Editing a nanobody against 4a-hydroxytetrahydrobiopterin dehydratase

The nanobody covers a surface where two helices of the target meet a strand and its adjoining loop. Greasy side chains lie among charged ones here, and the target's C-terminal tail runs along one edge. The target is 4a-hydroxytetrahydrobiopterin dehydratase from a Flavobacteriaceae bacterium.

Target sequence: MTLYTSNTYAIALEEAAEHWHWLNGALNAEFLFLDFKEAFAFMQQVANLAENHQHHPDWQNIYNKVQIRLHTHDQKAVTDLDIELAKSISALYEKLISAKI

Starting nanobody: QVQLQESGGGLVQAGGSLRLSCAASGNLYGVLLTGWYRQAPGKEREFVAGIDIFGFIDYADSVKGRFTISRDNAKNTVYLQMNSLKPEDTAVYYCAVKKVASRRTLELYMYWGQGTQVTVSS

Modelled complex:
């Protein structure tokens, strides 16, 4: 299990690094949606990803915003589990908002 | 930037039908809502119908059951089928999108087409 730092997390995230930043020993992202219904539908899909990864976020929703914090509690660190879930969440988000109407 | 072009407006008798089209081009990244608004003379612009990124559809109460919004992502086009038209539906109809301007911006912006006139005679 690889542990990551504020200097190493972004390279591991690859293109997902556009969404995630390091804060207080965790990966943090904020995603903006149209309204509460859209934000909650996104959270339902993230919940499916979390179950598939067997790794779960520390997160909150305020109206049209979803804020997600990832860290591995028993390691008190960012690990491969956090990196892989973050990449999956970013891929989901980009699929939803990619060039279409 | 995103560009929106409406078509299909015109003059129709009450009870008739029209189909509006809106072709989108340019920067289509981050569209969260695609829809139709309208503005009658002397009135505020009002929401008519919209589709979100999950395909949820919403209608204004005044058009529910008479208007149908749909989209064709392969053509980047959204449609408004307007049936059982009433004189009260007379307005300029605007295609609109609400979107995030870039991957780095957490702000929403509305972008508007030029509008197409719909006139319903009694």
């Amino acid at each position: 299990m690889t542990l990551y730092t504020s200097n190493t997390y972004a390279i591991a995230l690859e293109e997902a690094a556009e969404h995630w930043h390091w804060l207080n020993g965790a990966l943090n992202a904020e995603f903006l949606f149209l309204d509460f219904k859209e934000a909650f539908a996104f959270m339902q899909q993230v919940a499916n990803l979390a179950e598939n990864h067997q790794h779960h976020p520390d997160w909150q929703n305020i109206y049209n915003k979803v804020q997600i914090r990832l860290h591995t509690h028993d390691q008190k660190a960012v690990t491969d589990l956090d990196i892989e879930l973050a990449k999956s969440i970013s891929a989901l988000y980009e699929k939803l908002i990619s060039a279409k109407i | 930037q995103v560009q929106l072009q409406e078509s299909g407006g015109g003059l129709v008798q009450a009870g008739g039908s029209l189909r509006l089209s809106c072709a989108a081009s340019g920067n289509l990244y981050g569209v969260l809502l695609t829809g139709w608004y309208r503005q009658a003379p002397g009135k505020e612009r009002e929401f008519v119908a919209g589709i979100d990124i999950f395909g949820f559809i919403d209608y204004a109460d005044s058009v529910k059951g008479r208007f149908t919004i749909s989209r064709d992502n392969a053509k980047n086009t959204v449609y408004l089928q307007m049936n059982s038209l009433k004189p009260e539906d007379t307005a300029v109809y605007y295609c609109a999108v609400k979107k995030v301007a870039s991957r780095r911006t957490l702000e929403l912006y509305m972008y508007w087409g030029q509008g197409t006139q719909v006139t319903v005679s009694s």

Every structure and every verdict on binding here comes from computation, with nothing measured. Residues are numbered sequentially along each chain, without an antibody numbering scheme.

At the start, the binder's CDR1 loop lies against target Phe33, Leu34, Ile97 and the tail. CDR2 meets the helix carrying target Glu38, and CDR3 reaches target Leu32 and Glu94. Edits always refer to the binder, and each design is compared with the baseline, the best design so far.

D52G/I53V, in CDR2, is predicted to strengthen binding. Asp52 holds a negative charge near target Glu38, and glycine removes that likely repulsion. Val53 keeps the backbone hydrogen bond to Glu38 and the packing on target Leu96, while binder Phe54 gains its own backbone bond to Glu38. Charge relief is a plausible cause, though the edits are not tested separately. Both enter the baseline.

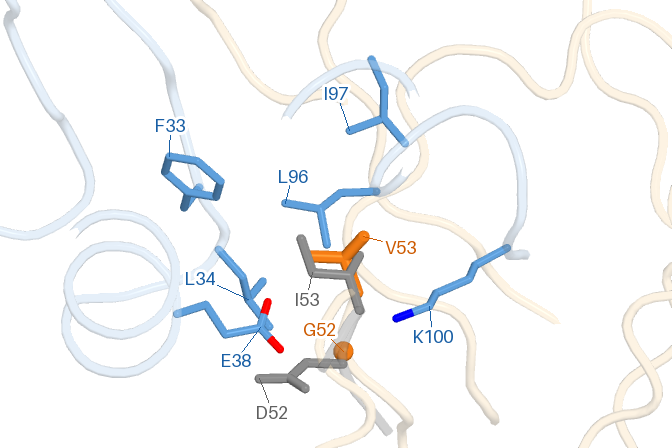
D52G/I53V near target Phe33, Glu38 and Leu96, with old side chains gray, new ones orange and target residues blue. Dashes in these pictures mark polar contacts in a single prediction; the text counts only contacts that most of the models share.

With F54Y/K98F, in CDR2 and CDR3, the modelled interaction gets much weaker. Tyr54 retains most of the phenylalanine's packing and adds a hydrogen bond to target Gln45, while Phe98 settles against target Leu34. These apparent gains do not explain the loss, and the baseline stands.

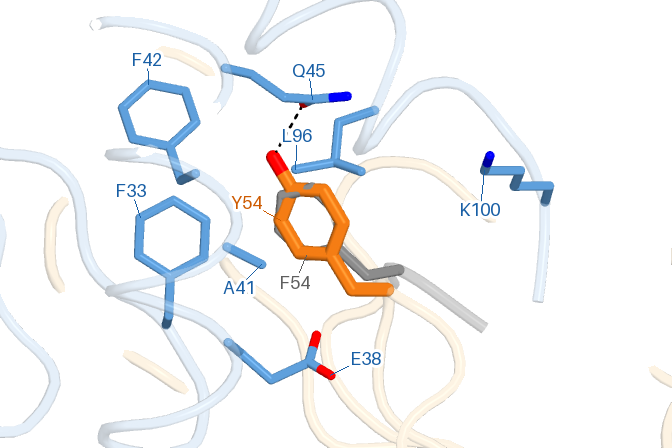
F54Y among target Glu38, Ala41, Phe42, Gln45 and Leu96.

G30I/T34E/F56W, spanning CDR1 and CDR2, is expected to be a far weaker binder. No reliable pose emerges, so its contacts are unknown. In the baseline, Gly30 makes a backbone hydrogen bond with target Ile97, Thr34 touches target Ile101, and Phe56 rests on target Lys37 and Glu38. Added bulk or charge could disturb any of these.

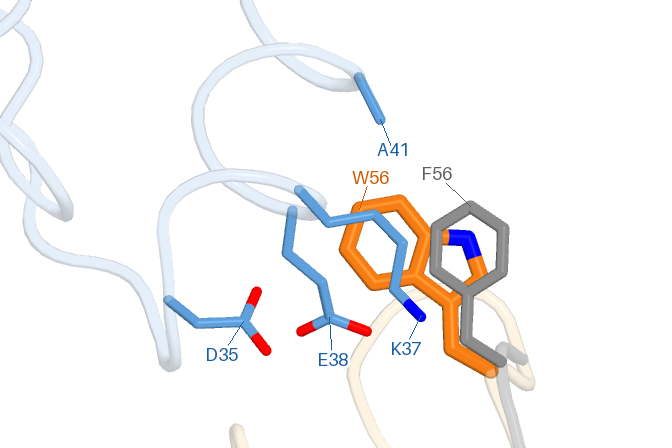
F56W laid onto the earlier design's pose, beside target Lys37 and Glu38.

Predicted binding is also sharply reduced by L32A/L33Y/F56N, again with an uncertain pose. The edits replace CDR1 leucines that lie on target Phe33 and Leu34, along with the ring at 56. Lost hydrophobic contact is one possible reason.

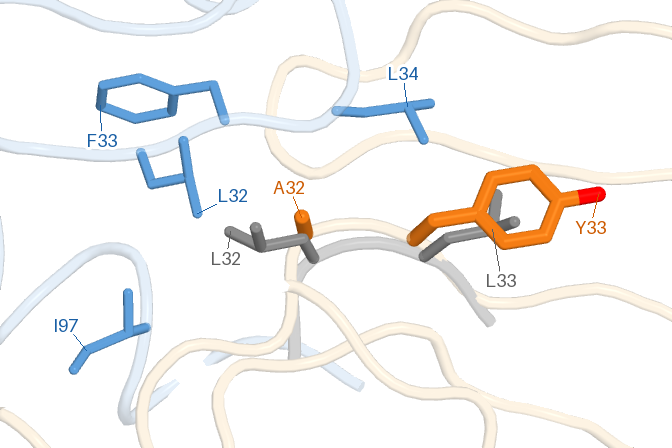
L32A/L33Y near target Phe33 and Leu34.

L32Y/F56E is predicted to weaken binding greatly, and the model cannot place this nanobody with confidence. Glu56 might bring repulsion back near target Glu38, or Tyr32 might fit poorly against target Phe33.

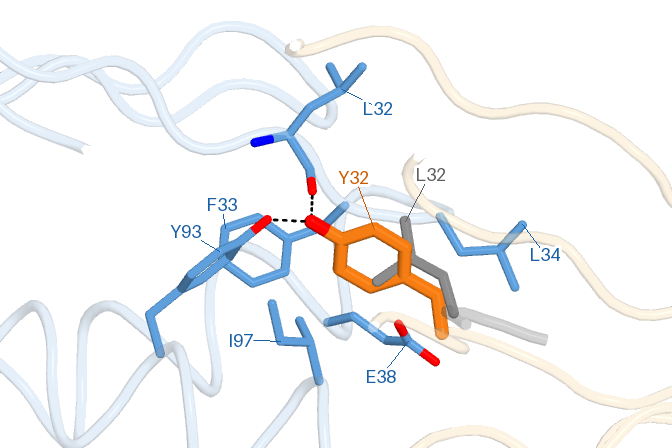
L32Y near target Leu32, Phe33 and Ile97.

For L28Y/Y29L, in CDR1, predicted binding is reduced. Tyr28 reaches target Ile101, which the leucine only grazes. Leu29 still touches target Ile97, but has no hydroxyl to hydrogen-bond with target Glu94, and that loss may outweigh the new packing.

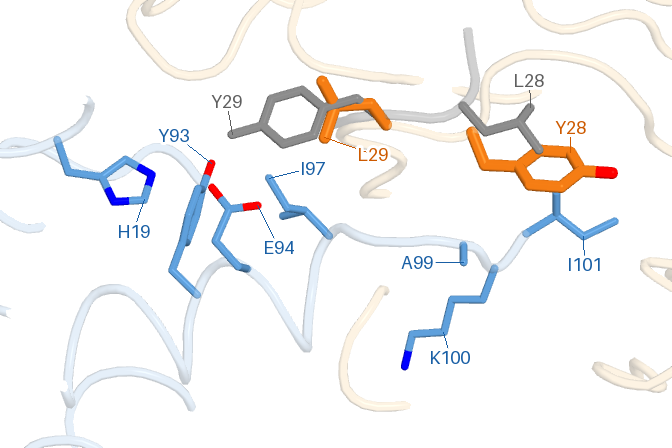
L28Y/Y29L beside target Glu94, Ile97 and Ile101.

The modelled interaction gets far weaker with G52Y/G55Q. Both CDR2 glycines only skim target Glu38. Tyr52 now presses on that residue and target Leu34, while Gln55 finds no lasting partner. The contacts offer no clear cause, although glycine permits backbone shapes that this loop may need.

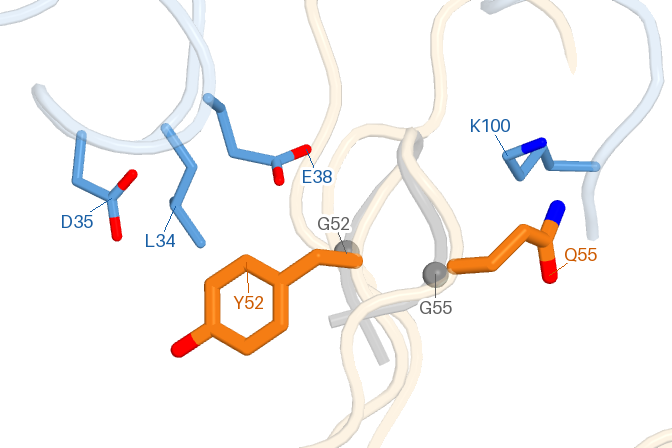
G52Y/G55Q near target Leu34, Asp35 and Glu38.

L32I/R103Y is expected to be a weaker binder. Ile32 meets target Phe33 as the leucine does. In CDR3, Tyr103 gives up the arginine's salt bridge to target Glu94 and lies against target His19 and Tyr93. Binder Val53 also slips off target Leu96, so the bridge cannot be singled out.

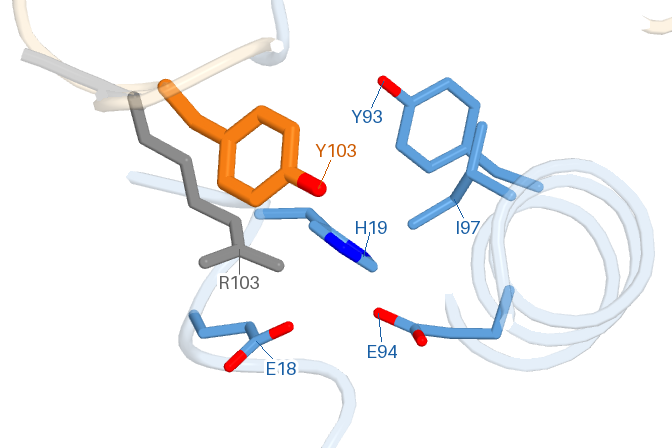
R103Y near target His19, Tyr93 and Glu94.

L32F/F56L/L106D, touching all three loops, is predicted to weaken binding. Phe32 spreads beyond target Phe33 to target Leu32, Tyr93 and Ile97, but binder Tyr29 loses its hydrogen bond to Glu94. Leu56 largely withdraws from target Lys37 and Glu38, and Asp106 abandons the leucine's packing on target Glu30, perhaps because like charges repel.

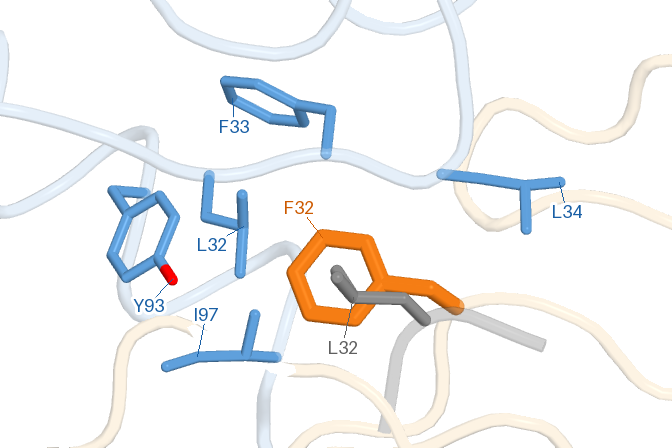
L32F among target Leu32, Phe33, Tyr93 and Ile97.

With F56I/S102I/L106P, predicted binding is improved. Ile56 preserves the packing on target Lys37 and Glu38. In CDR3, Ile102 reaches target Glu18, His19 and Ile97, where serine has no stable contact, and Pro106 covers target Leu32 as well as Glu30. Broader nonpolar contact may be the benefit, and it comes despite the loss of the salt bridge from binder Arg103. All three edits are carried forward.

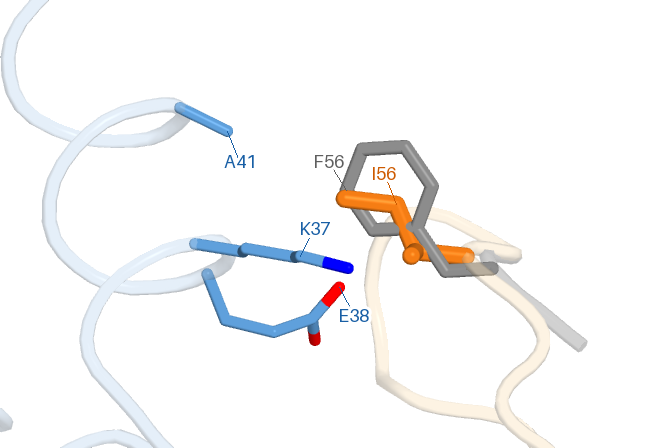
F56I against target Lys37, Glu38 and Ala41.

L33G/T34A, in CDR1, makes the modelled interaction stronger. Gly33 gives up most of the leucine's contact with target Leu34, while Ala34 stays on target Ile101. Elsewhere, binder Leu32 and Val100 both gain contact with target Leu32, and Ile56 forms a backbone hydrogen bond to target Glu38. Smaller side chains may let the surrounding loops settle closer. This becomes the baseline.

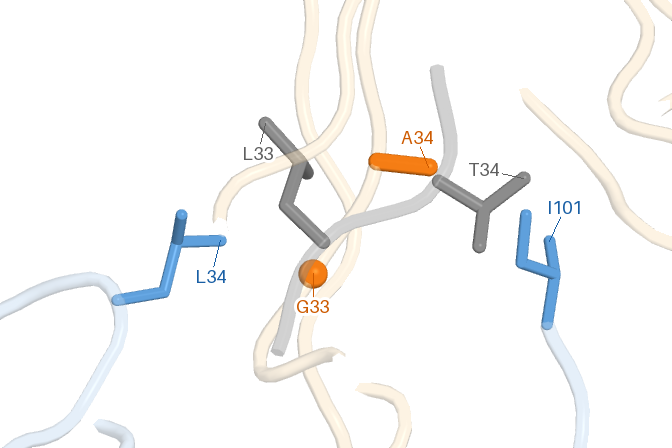
L33G/T34A beside target Leu34 and Ile101.

V53G/I56P is expected to be a much weaker binder. Gly53 has no side chain to pack on target Leu96. Pro56 loses contact with target Lys37 and the backbone bond to Glu38, as might be expected of a residue with no amide hydrogen. The newly gained contacts with target Leu32 disappear too.

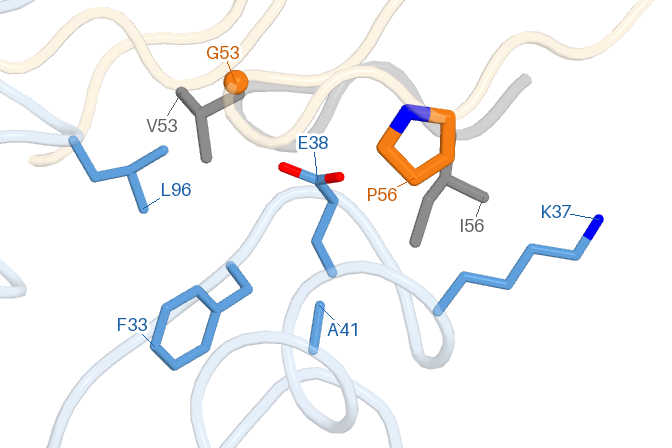
V53G/I56P near target Lys37, Glu38 and Leu96.

Predicted binding is reduced with I56T/I102T. Thr56 keeps the isoleucine's contacts and adds a hydrogen bond to target Glu38, whereas Thr102 only brushes its former partners. Binder Leu32 and Val100 again leave target Leu32. The extra polar bond does not seem to repay the lost packing.

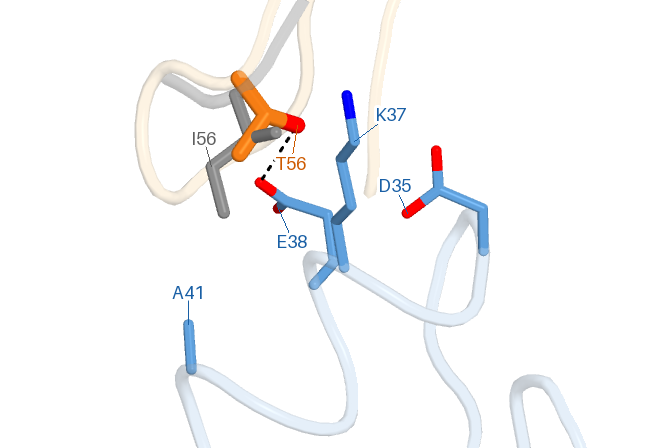
I56T beside target Lys37 and Glu38.

G52S/V53I/K98I is predicted to weaken binding substantially. Ser52 hydrogen-bonds to target Glu38, but binder residues 53 and 54 lose their backbone bonds to it. Ile53 still touches target Leu96, and Ile98 takes the lysine's place on target Leu34. The larger CDR2 side chains may push the backbone out of position.

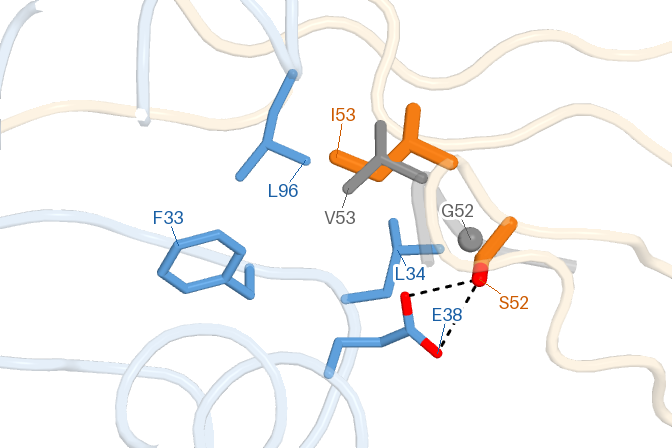
G52S/V53I near target Phe33, Glu38 and Leu96.

With I56A/L108F, the modelled interaction gets much weaker. Ala56 keeps the same partners, target Lys37 and Glu38, and Phe108 in CDR3 extends from target Leu32 to Phe33. These contacts leave the drop unexplained.

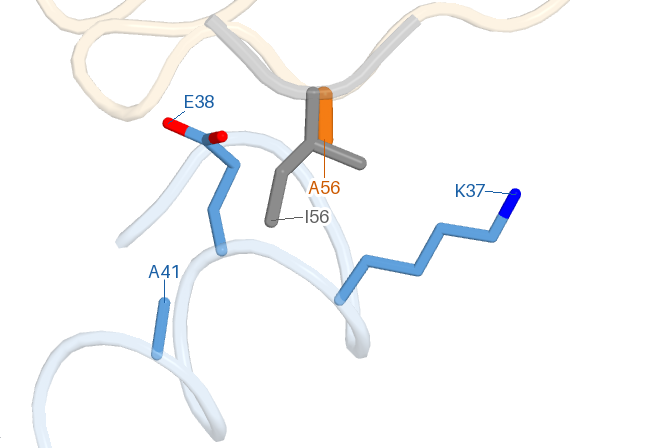
I56A beside target Lys37, Glu38 and Ala41.

D58T/K98T/I102G leaves predicted binding essentially unchanged. Thr58 removes a CDR2 negative charge near target Asp35, Thr98 stays on target Leu34, and Gly102 loses the isoleucine's packing. Charge relief may offset that loss, or Ile102 may matter less than its contacts suggest. The baseline is kept.

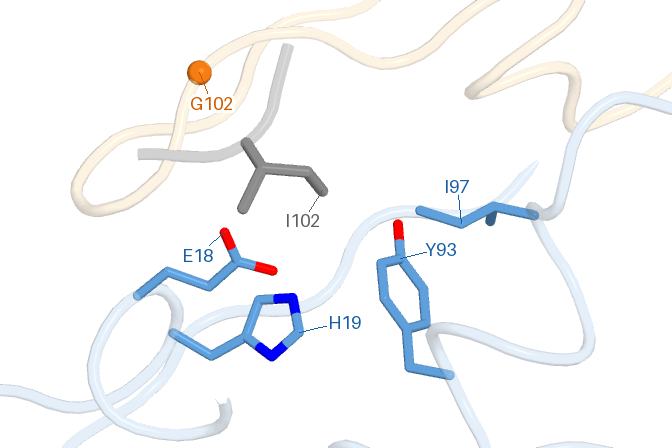
I102G near target Glu18, His19 and Ile97.

L28R/V53P/F54W is expected to be a weaker binder. Arg28, like leucine, hardly reaches the target's tail, and Trp54 covers the same residues as phenylalanine. Pro53 stays on target Leu96, but the backbone bonds from binder positions 53 and 56 to target Glu38 are gone, which may account for the decline.

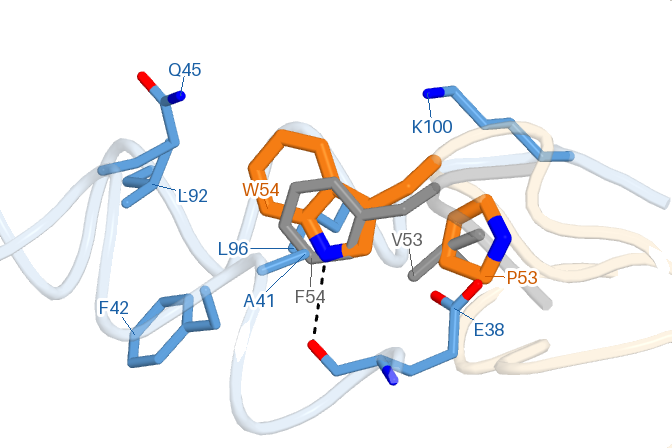
V53P/F54W among target Glu38, Phe42, Gln45 and Leu96.

The best design overall is the one completed by L33G/T34A, which also carries D52G/I53V and F56I/S102I/L106P. Its interface is modelled with confidence, and it is predicted to bind far more strongly than the starting nanobody.

Final nanobody: QVQLQESGGGLVQAGGSLRLSCAASGNLYGVLGAGWYRQAPGKEREFVAGIGVFGIIDYADSVKGRFTISRDNAKNTVYLQMNSLKPEDTAVYYCAVKKVAIRRTPELYMYWGQGTQVTVSS

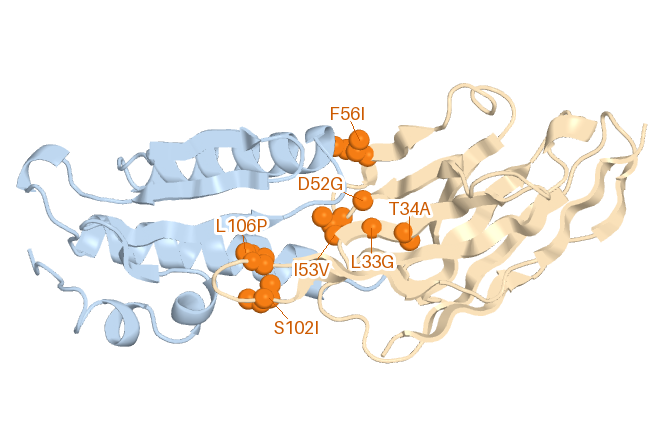
The final complex, with the target pale blue, the binder pale orange and side chains that differ from the start as orange spheres.

The predictions favor a CDR2 whose backbone hydrogen-bonds to target Glu38 through positions 53, 54 and 56. The preferred side chains are glycine at 52, valine at 53 against target Leu96, phenylalanine at 54 against target Ala41 and Phe42, and isoleucine at 56 along target Lys37. In CDR1 they favor Tyr29 bonded to target Glu94, Gly30 against target Ile97, leucine at 32 on target Leu32 and Phe33, and small residues at 33 and 34. CDR3 supplies nonpolar cover for target Leu32 through Val100, Pro106 and Leu108, while the case for Ile102 is less firm.

The predictions disfavor acidic side chains near target Glu38, proline at 53 or 56, and larger residues at 52 or 54. Because every edit comes with others, these preferences remain inferences. Extra rings and side-chain hydrogen bonds often accompany weaker predicted binding here, so the models favor preserving the fit of the loops over simply adding contacts.